# Mutating a minibinder against a peptidylprolyl isomerase

The target is a eukaryotic peptidylprolyl isomerase: MAAKFTKTVLEAGSGPLPQAKQFVTVAADLYLAEGNVGIWSTHKPSGFLFPANKPNPFTYQAGVGSVVPGWEEGVASMQVGEKARLQIPWQYAYGASGNPGFKIPPKADLIFEITVLSVK

The starting binder: GEEREREIEARVPQIAFMYVGFGPFSERDKRELRREMRRILRDESLSNEEAQERISRAFLRIRARQ

Folding the sequences together gives this model.
């Protein structure tokens, strides 16, 4: 089985690795690898109605299939405090079907820039 | 108020993206998840982290029926 992700560490962490069933909180940016097309970001608040600079980190339960396989495995390798760029082949992302509702075409490789902020 | 409701409506797609985009949910189940998200986000006693923990549990309950 080929790797589910390729990781480039951008900033080192020092905390623990996330464990299955813990809640992981991340800051993240998601792009389609082809064309570097931005899809989703926790850094871009909707916030012209409120102070615009308040981030909306994403919290999910690790190890229970909440996110695509490449994301799950990639974050499992990251310490709290670590920022990394994950390249995820489409087979471990949204697959041959993609997700048209979220503008992810069939067979789209993904790039996630993720910071693991905390686990609990 | 009205500003709070607009914030909630903006946050639902950001949170739902990762959940609703994974796995085959019926349109009914997608609507149910979004409804649960709004209910949870309206609870002003919850922190952002606590709200998302509850949303994660709602997602898992709905997915378990698939």
């Amino acid at each position: 089985m080929a790797a589910k992700f390729t990781k480039t560490v951008l900033e080192a962490g020092s905390g623990p690795l996330p464990q299955a069933k813990q809640f992981v909180t991340v800051a993240a940016d998601l792009y389609l690898a082809e064309g570097n097309v931005g899809i989703w970001s926790t850094h871009k608040p909707s916030g012209f109605l409120f102070p615009a600079n308040k981030p909306n980190p994403f919290t999910y339960q690790a190890g229970v299939g909440s996110v695509v396989p490449g994301w799950e495995e990639g974050v499992a390798s990251m310490q709290v405090g670590e920022k990394a760029r994950l390249q995820i082949p489409w087979q471990y992302a949204y697959g041959a079907s993609g997700n048209p509702g979220f503008k992810i075409p069939p067979k789209a490789d993904l790039i996630f820039e993720i910071t693991v902020l905390s686990v609990k | 108020g009205e500003e709070r409701e607009r914030e909630i409506e903006a946050r639902v797609p950001q949170i739902a993206f990762m959940y609703v985009g994974f796995g085959p949910f019926s349109e009914r189940d997608k609507r149910e998840l979004r409804r649960e998200m709004r209910r949870i986000l309206r609870d002003e006693s919850l922190s952002n982290e606590e709200a998302q923990e509850r949303i994660s549990r709602a997602f898992l309950r709905i997915r378990a029926r698939q």

The structures and binding effects described here, however plausible, are computed rather than measured.

## Variant 1

What happens when R6L and R11Y replace two arginines in the binder's first helix?

Predicted binding is about the same, and the starting design remains the running best. Binder Arg11 only grazes target Asn56, while Arg6, Leu6 and Tyr11 have no lasting partner, so there seems to be little to lose.

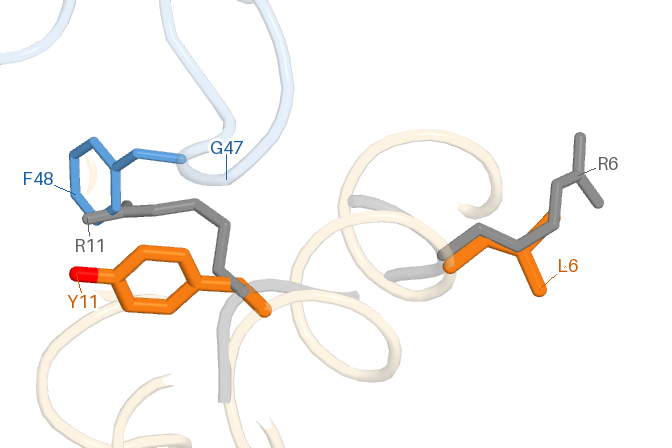
R11Y and R6L near target Gly47 and Phe48, with the old binder overlaid on the new pose, old side chains gray, new ones orange and target residues blue. Throughout, dashed lines are the polar contacts of just the one model drawn; the discussion ignores those that don't recur across predictions.

## Variant 2

How does the binder respond to Q52H and E53N in its third helix?

The result is a large predicted loss. Binder Gln52 normally hydrogen-bonds to the backbone of target Pro57 and Thr59, while Glu53 rests against target Phe23 and forms a salt bridge with Lys120. The variant cannot be placed reliably, but histidine may fail to reproduce the amide's bonds, and asparagine has no charge.

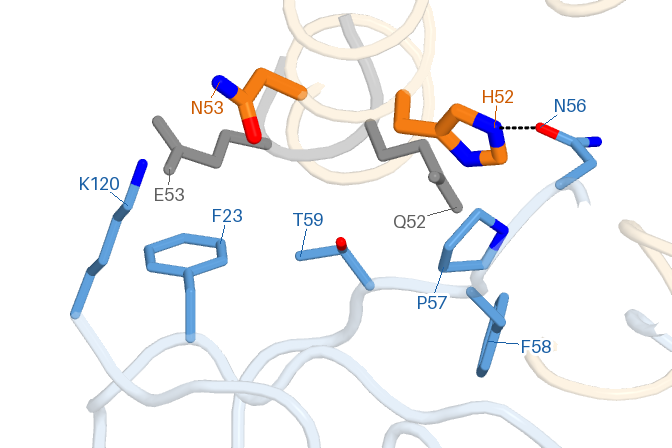
Q52H and E53N among target Phe23, Pro57, Phe58, Thr59 and Lys120.

## Variant 3

What do G21P and F22Y do in the loop after the binder's first helix?

They leave predicted binding roughly unchanged and are not kept. Binder Gly21 brushes target Tyr94, whereas Pro21 brushes Gly65 and Ser66. Binder Tyr22 gives up Phe22's faint contact with target Val68 and Pro69. Such marginal contacts probably contribute little.

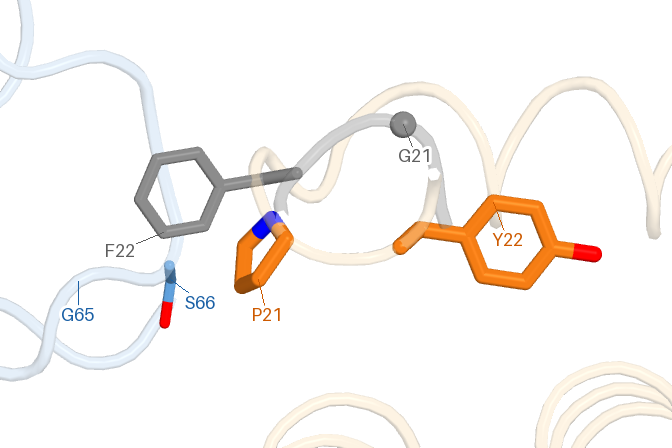
F22Y and G21P near target Gly65 and Ser66, with the old binder overlaid on the new pose.

## Variant 4

What follows from Q52K and R63H, both in the third helix?

The pair is expected to hurt. It replaces Gln52 along with Arg63, which hydrogen-bonds to the backbone of target Val64 and Gly65. The new binding arrangement is uncertain, so disruption of both backbone attachments is only an inference.

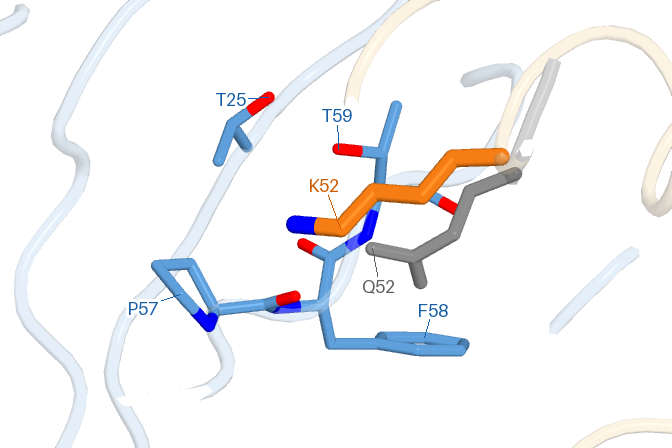
Q52K overlaid on the earlier pose, beside target Thr25, Pro57, Phe58 and Thr59.

## Variant 5

How does R11Q in the first helix fare alongside P24A in the following loop?

A large predicted gain makes this the running best. Binder Gln11 hydrogen-bonds to target Asn56, which Arg11 only grazes. Elsewhere, binder Glu7 gains a salt bridge to target Lys54, the Phe17 backbone bonds to target Asn99, and Val20 meets target Ser66.

The shorter amide may suit Asn56. Neither Pro24 nor Ala24 holds a target contact, but removing proline could let the loop settle, so the credit cannot be divided.

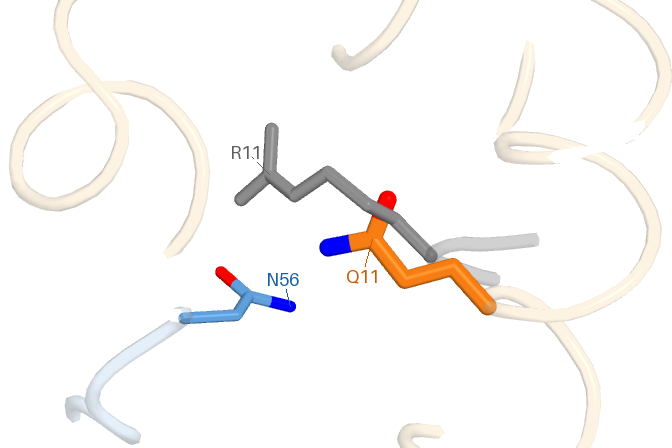
R11Q beside target Asn56.

## Variant 6

With R11Q and P24A in place, what is the effect of E49L and R63P in the third helix?

The predicted effect is strongly negative. Binder Leu49 lies against target Thr59 and Lys120 but cannot keep Glu49's salt bridge to that lysine. Binder Pro63 loses the arginine's bonds to target Val64 and Gly65, and may also distort the helix.

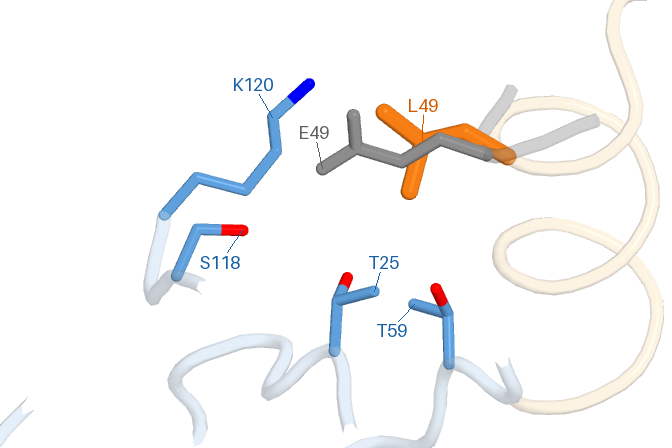
E49L near target Thr25, Thr59, Ser118 and Lys120.

## Variant 7

What if the third helix carries N48S and E53H?

This is predicted to diminish binding. Binder Ser48 keeps Asn48's hydrogen bond to target Asn56 but loses the one to the Pro57 backbone, perhaps for lack of reach. Binder His53 touches target Phe23 as Glu53 does, though it removes a negative charge near target Lys120.

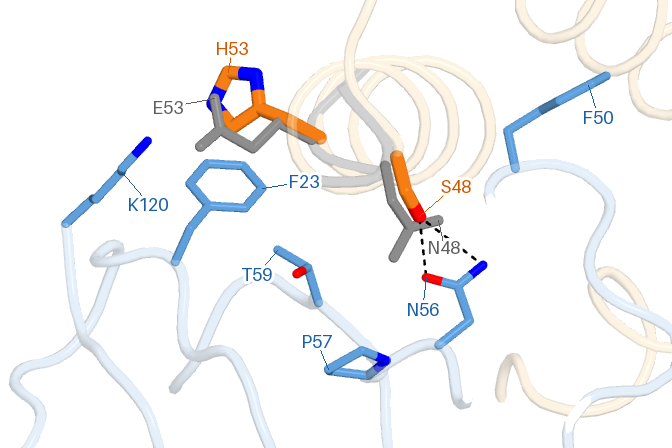
E53H and N48S with target Phe23, Asn56, Pro57 and Lys120.

## Variant 8

How do E7D in the first helix and Q52I in the third affect the design?

They are expected to hurt badly, and no dependable pose emerges. Isoleucine has no side-chain group to replace Gln52's hydrogen bonds to the target backbone. Aspartate preserves Glu7's charge but might fall short of target Lys54.

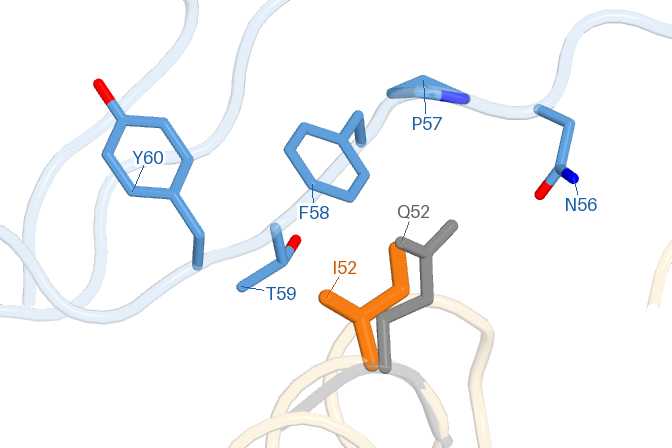
Q52I overlaid on the earlier pose, beside target Asn56 through Tyr60.

## Variant 9

What comes of the third-helix mutations E49N and R63I?

The predicted loss is large. Binder Asn49 trades the salt bridge with target Lys120 for a hydrogen bond to Thr59, and Ile63 has no stable partner. Since this echoes variant 6 without a proline, the missing polar contacts are a plausible common cause.

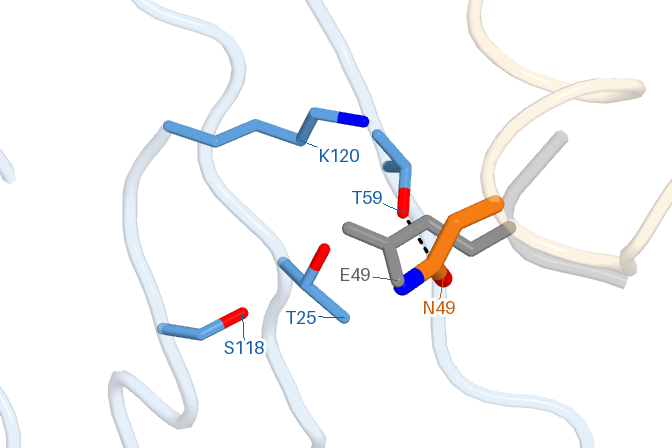
E49N near target Thr25, Thr59, Ser118 and Lys120.

## Variant 10

What happens with M18Q in the first helix and N48Q in the third?

Together they are predicted to diminish binding sharply. Binder Met18 nestles in an aromatic pocket of target Trp40, Phe58, Trp71 and Phe102. Gln18 loses both tryptophans, and its amide may be costly to bury. Binder Gln48 preserves the bonds to target Asn56 and Pro57, so suspicion falls mainly on position 18.

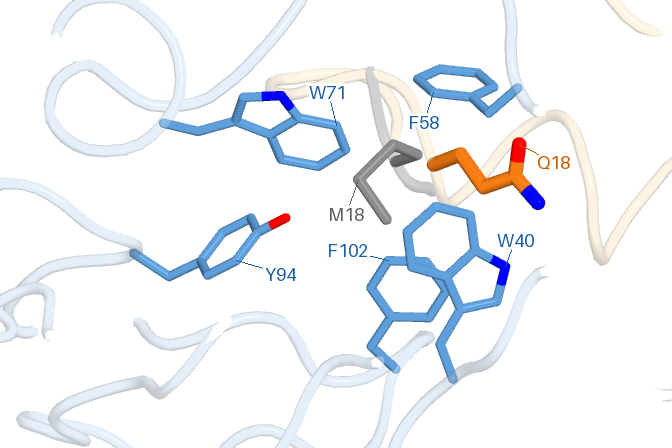
M18Q among target Trp40, Phe58, Trp71, Tyr94 and Phe102.

## Variant 11

Where do V20L in the loop and E53P in the third helix leave the binder?

They bring a large predicted loss. Like Val20, binder Leu20 bonds backbone to backbone with target Ser66 and touches Val67 and Val68, but its packing against Ser66 is gone. Binder Pro53 still meets target Phe23 yet may bend the helix, since nearby Asn48 loses its bond to target Pro57 and Glu49 its salt bridge to target Lys120.

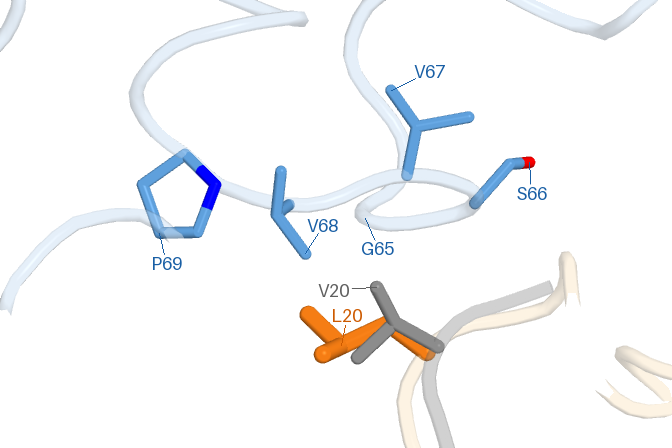
V20L beside target Gly65 through Pro69.

## Variant 12

What if V20L is paired with M18W instead?

The predicted effect is negative. Binder Trp18 reaches the same aromatic residues as Met18, but the binder shifts, and its Tyr19 comes away from target Phe58 and Ser66. Leu20 again loses packing against Ser66. The added bulk may keep the binder from seating as before.

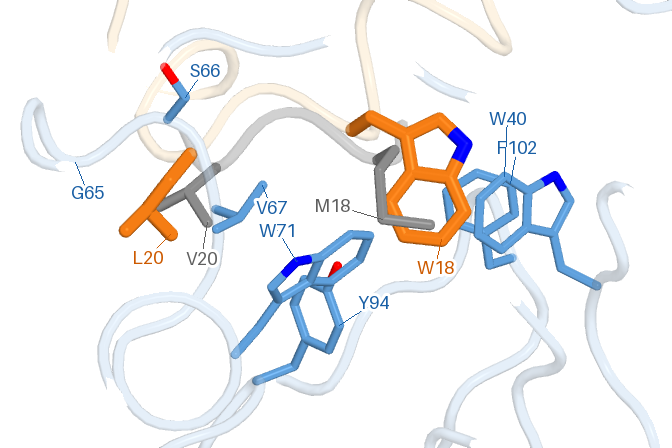
M18W and V20L with target Trp40, Ser66, Val67, Trp71 and Phe102.

## Variant 13

How does the first-helix mutation Q14W combine with N48Q?

The predicted effect is about neutral, so the running best stands. Binder Gln14 touches target Phe50, whereas Trp14 lies against Trp40 and Phe102. Binder Gln48 keeps the bond to target Asn56 but here lacks the one to Pro57. These exchanges may cancel, or each may matter little.

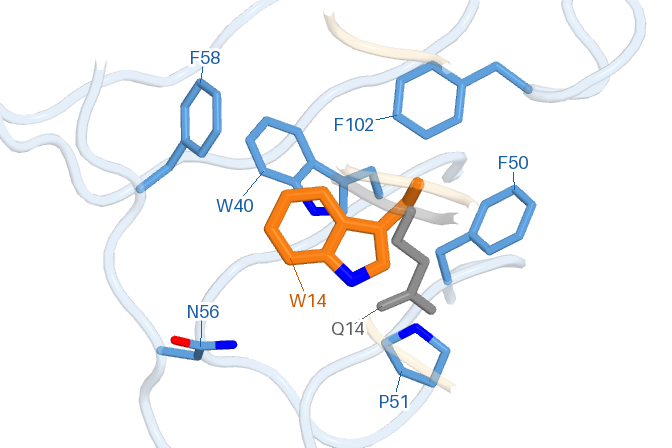
Q14W near target Trp40, Phe50, Phe58 and Phe102.

## Variant 14

What do F17L and M18L do at the end of the first helix?

They are predicted to boost binding, and both join the running best. Binder Leu17 retains Phe17's contacts with target Gly101 and Phe102 and its backbone bond to Asn99. Leu18 meets the same aromatic residues as Met18. The unchanged partners do not explain the gain, though leucine favors helices and is less flexible than methionine.

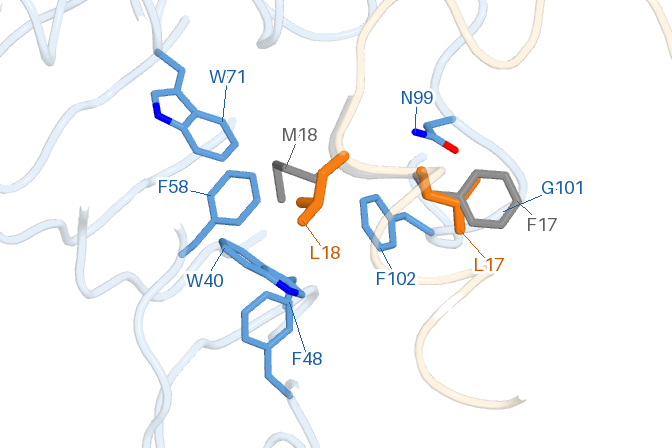
M18L and F17L with target Trp40, Phe58, Trp71, Asn99, Gly101 and Phe102.

## Variant 15

On this new background, what is the effect of E53Y and R63V in the third helix?

The pair is expected to hurt considerably. Binder Tyr53 touches target Phe23 and Thr59 but forfeits the salt bridge to Lys120 that Glu53 makes in the running best. Binder Val63 cannot supply arginine's bonds to target Val64 and Gly65. The new packing apparently does not repay these losses.

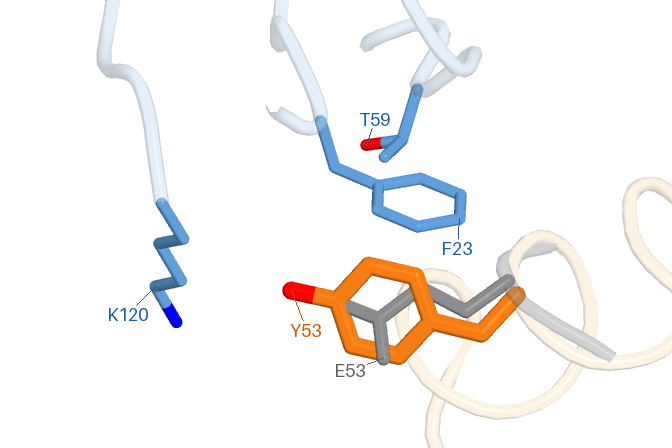
E53Y beside target Phe23, Thr59 and Lys120.

## Variant 16

How does the binder fare with V20W in the loop and Q52T in the third helix?

A large predicted loss follows. Binder Trp20 keeps its backbone bond to target Ser66 but trades packing there for Gly65 and Pro69. Binder Thr52 still bonds to target Thr59 but loses Pro57 and Phe58, suggesting that threonine is too short to stand in for glutamine. Either mutation could be responsible.

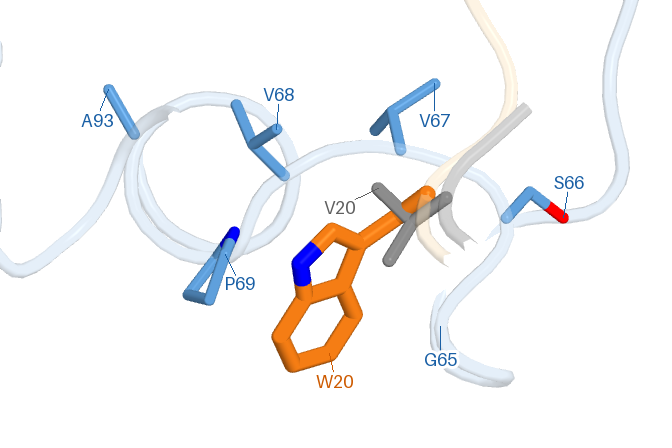
V20W beside target Gly65 through Pro69 and Ala93.

## Variant 17

What happens when L18R in the aromatic pocket accompanies E53D?

Predicted binding scarcely moves, and neither mutation is kept. Binder Arg18 loses target Trp71 but retains Trp40, Phe58 and Phe102, perhaps because its long chain and flat, positive tip can both lie against aromatic rings. Binder Asp53 leaves target Phe23 but preserves the Lys120 salt bridge. New bonds from binder Glu7 to the backbone of target Phe48 and Leu49 may also compensate.

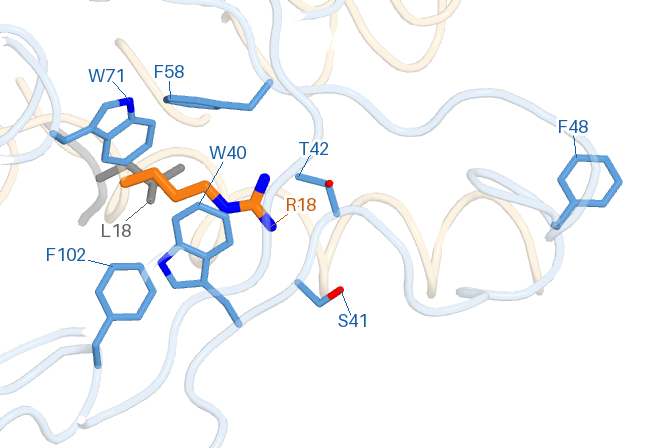
L18R among target Trp40, Phe48, Phe58, Trp71 and Phe102.

## Variant 18

What results from P13A in the first helix and R54E in the third?

The pair is expected to help, and the variant becomes the running best. Neither position holds a target contact before or after, so contacts offer no explanation. Replacing proline may steady the first helix, while the charge reversal could alter longer-range electrostatics.

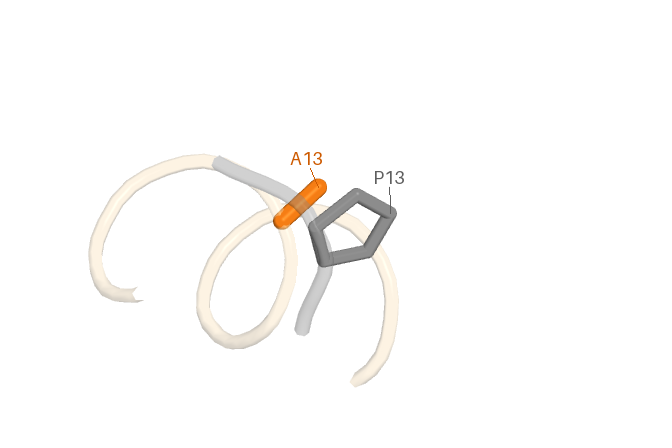
P13A, with no target residue close enough to be drawn.

## What the target wants from a binder

The best design overall carries R11Q, P13A, F17L, M18L, P24A and R54E, for a large predicted gain over the start.

Its sequence: GEEREREIEAQVAQIALLYVGFGAFSERDKRELRREMRRILRDESLSNEEAQEEISRAFLRIRARQ

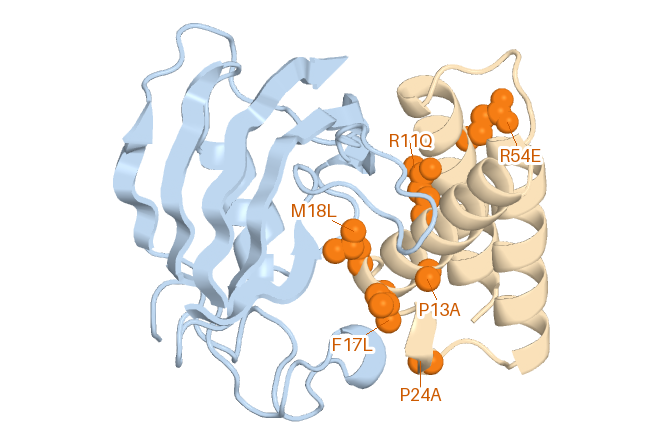
The final complex, with the target pale blue, the binder pale orange and side chains that differ from the start as orange spheres.

The predictions favor leucines at binder positions 17 and 18, the first against target Gly101 and Phe102 and the second in the aromatic pocket. Arginine appears tolerable at 18, whereas variants with glutamine or tryptophan lose ground. At binder position 20, they favor compact valine over leucine or tryptophan against target Ser66 through Val68.

Along the third helix, they favor Gln52 and Arg63 for hydrogen bonds to the target backbone, and an acidic residue at 53 facing target Lys120. Binder Asn48, or glutamine there, bonds to target Asn56. Glu49 seems worth keeping, although it is only ever changed together with Arg63. Binder Tyr19 and Leu60 add packing but are untested.

Because every mutation comes with a partner, these preferences remain inferences. Overall, the predictions favor keeping Gln11 and Glu54 and using alanine in place of proline at 13 and 24. They weigh against new prolines in the third helix, extra bulk at 20, loss of the acid at 53, and replacement of Gln52 or Arg63.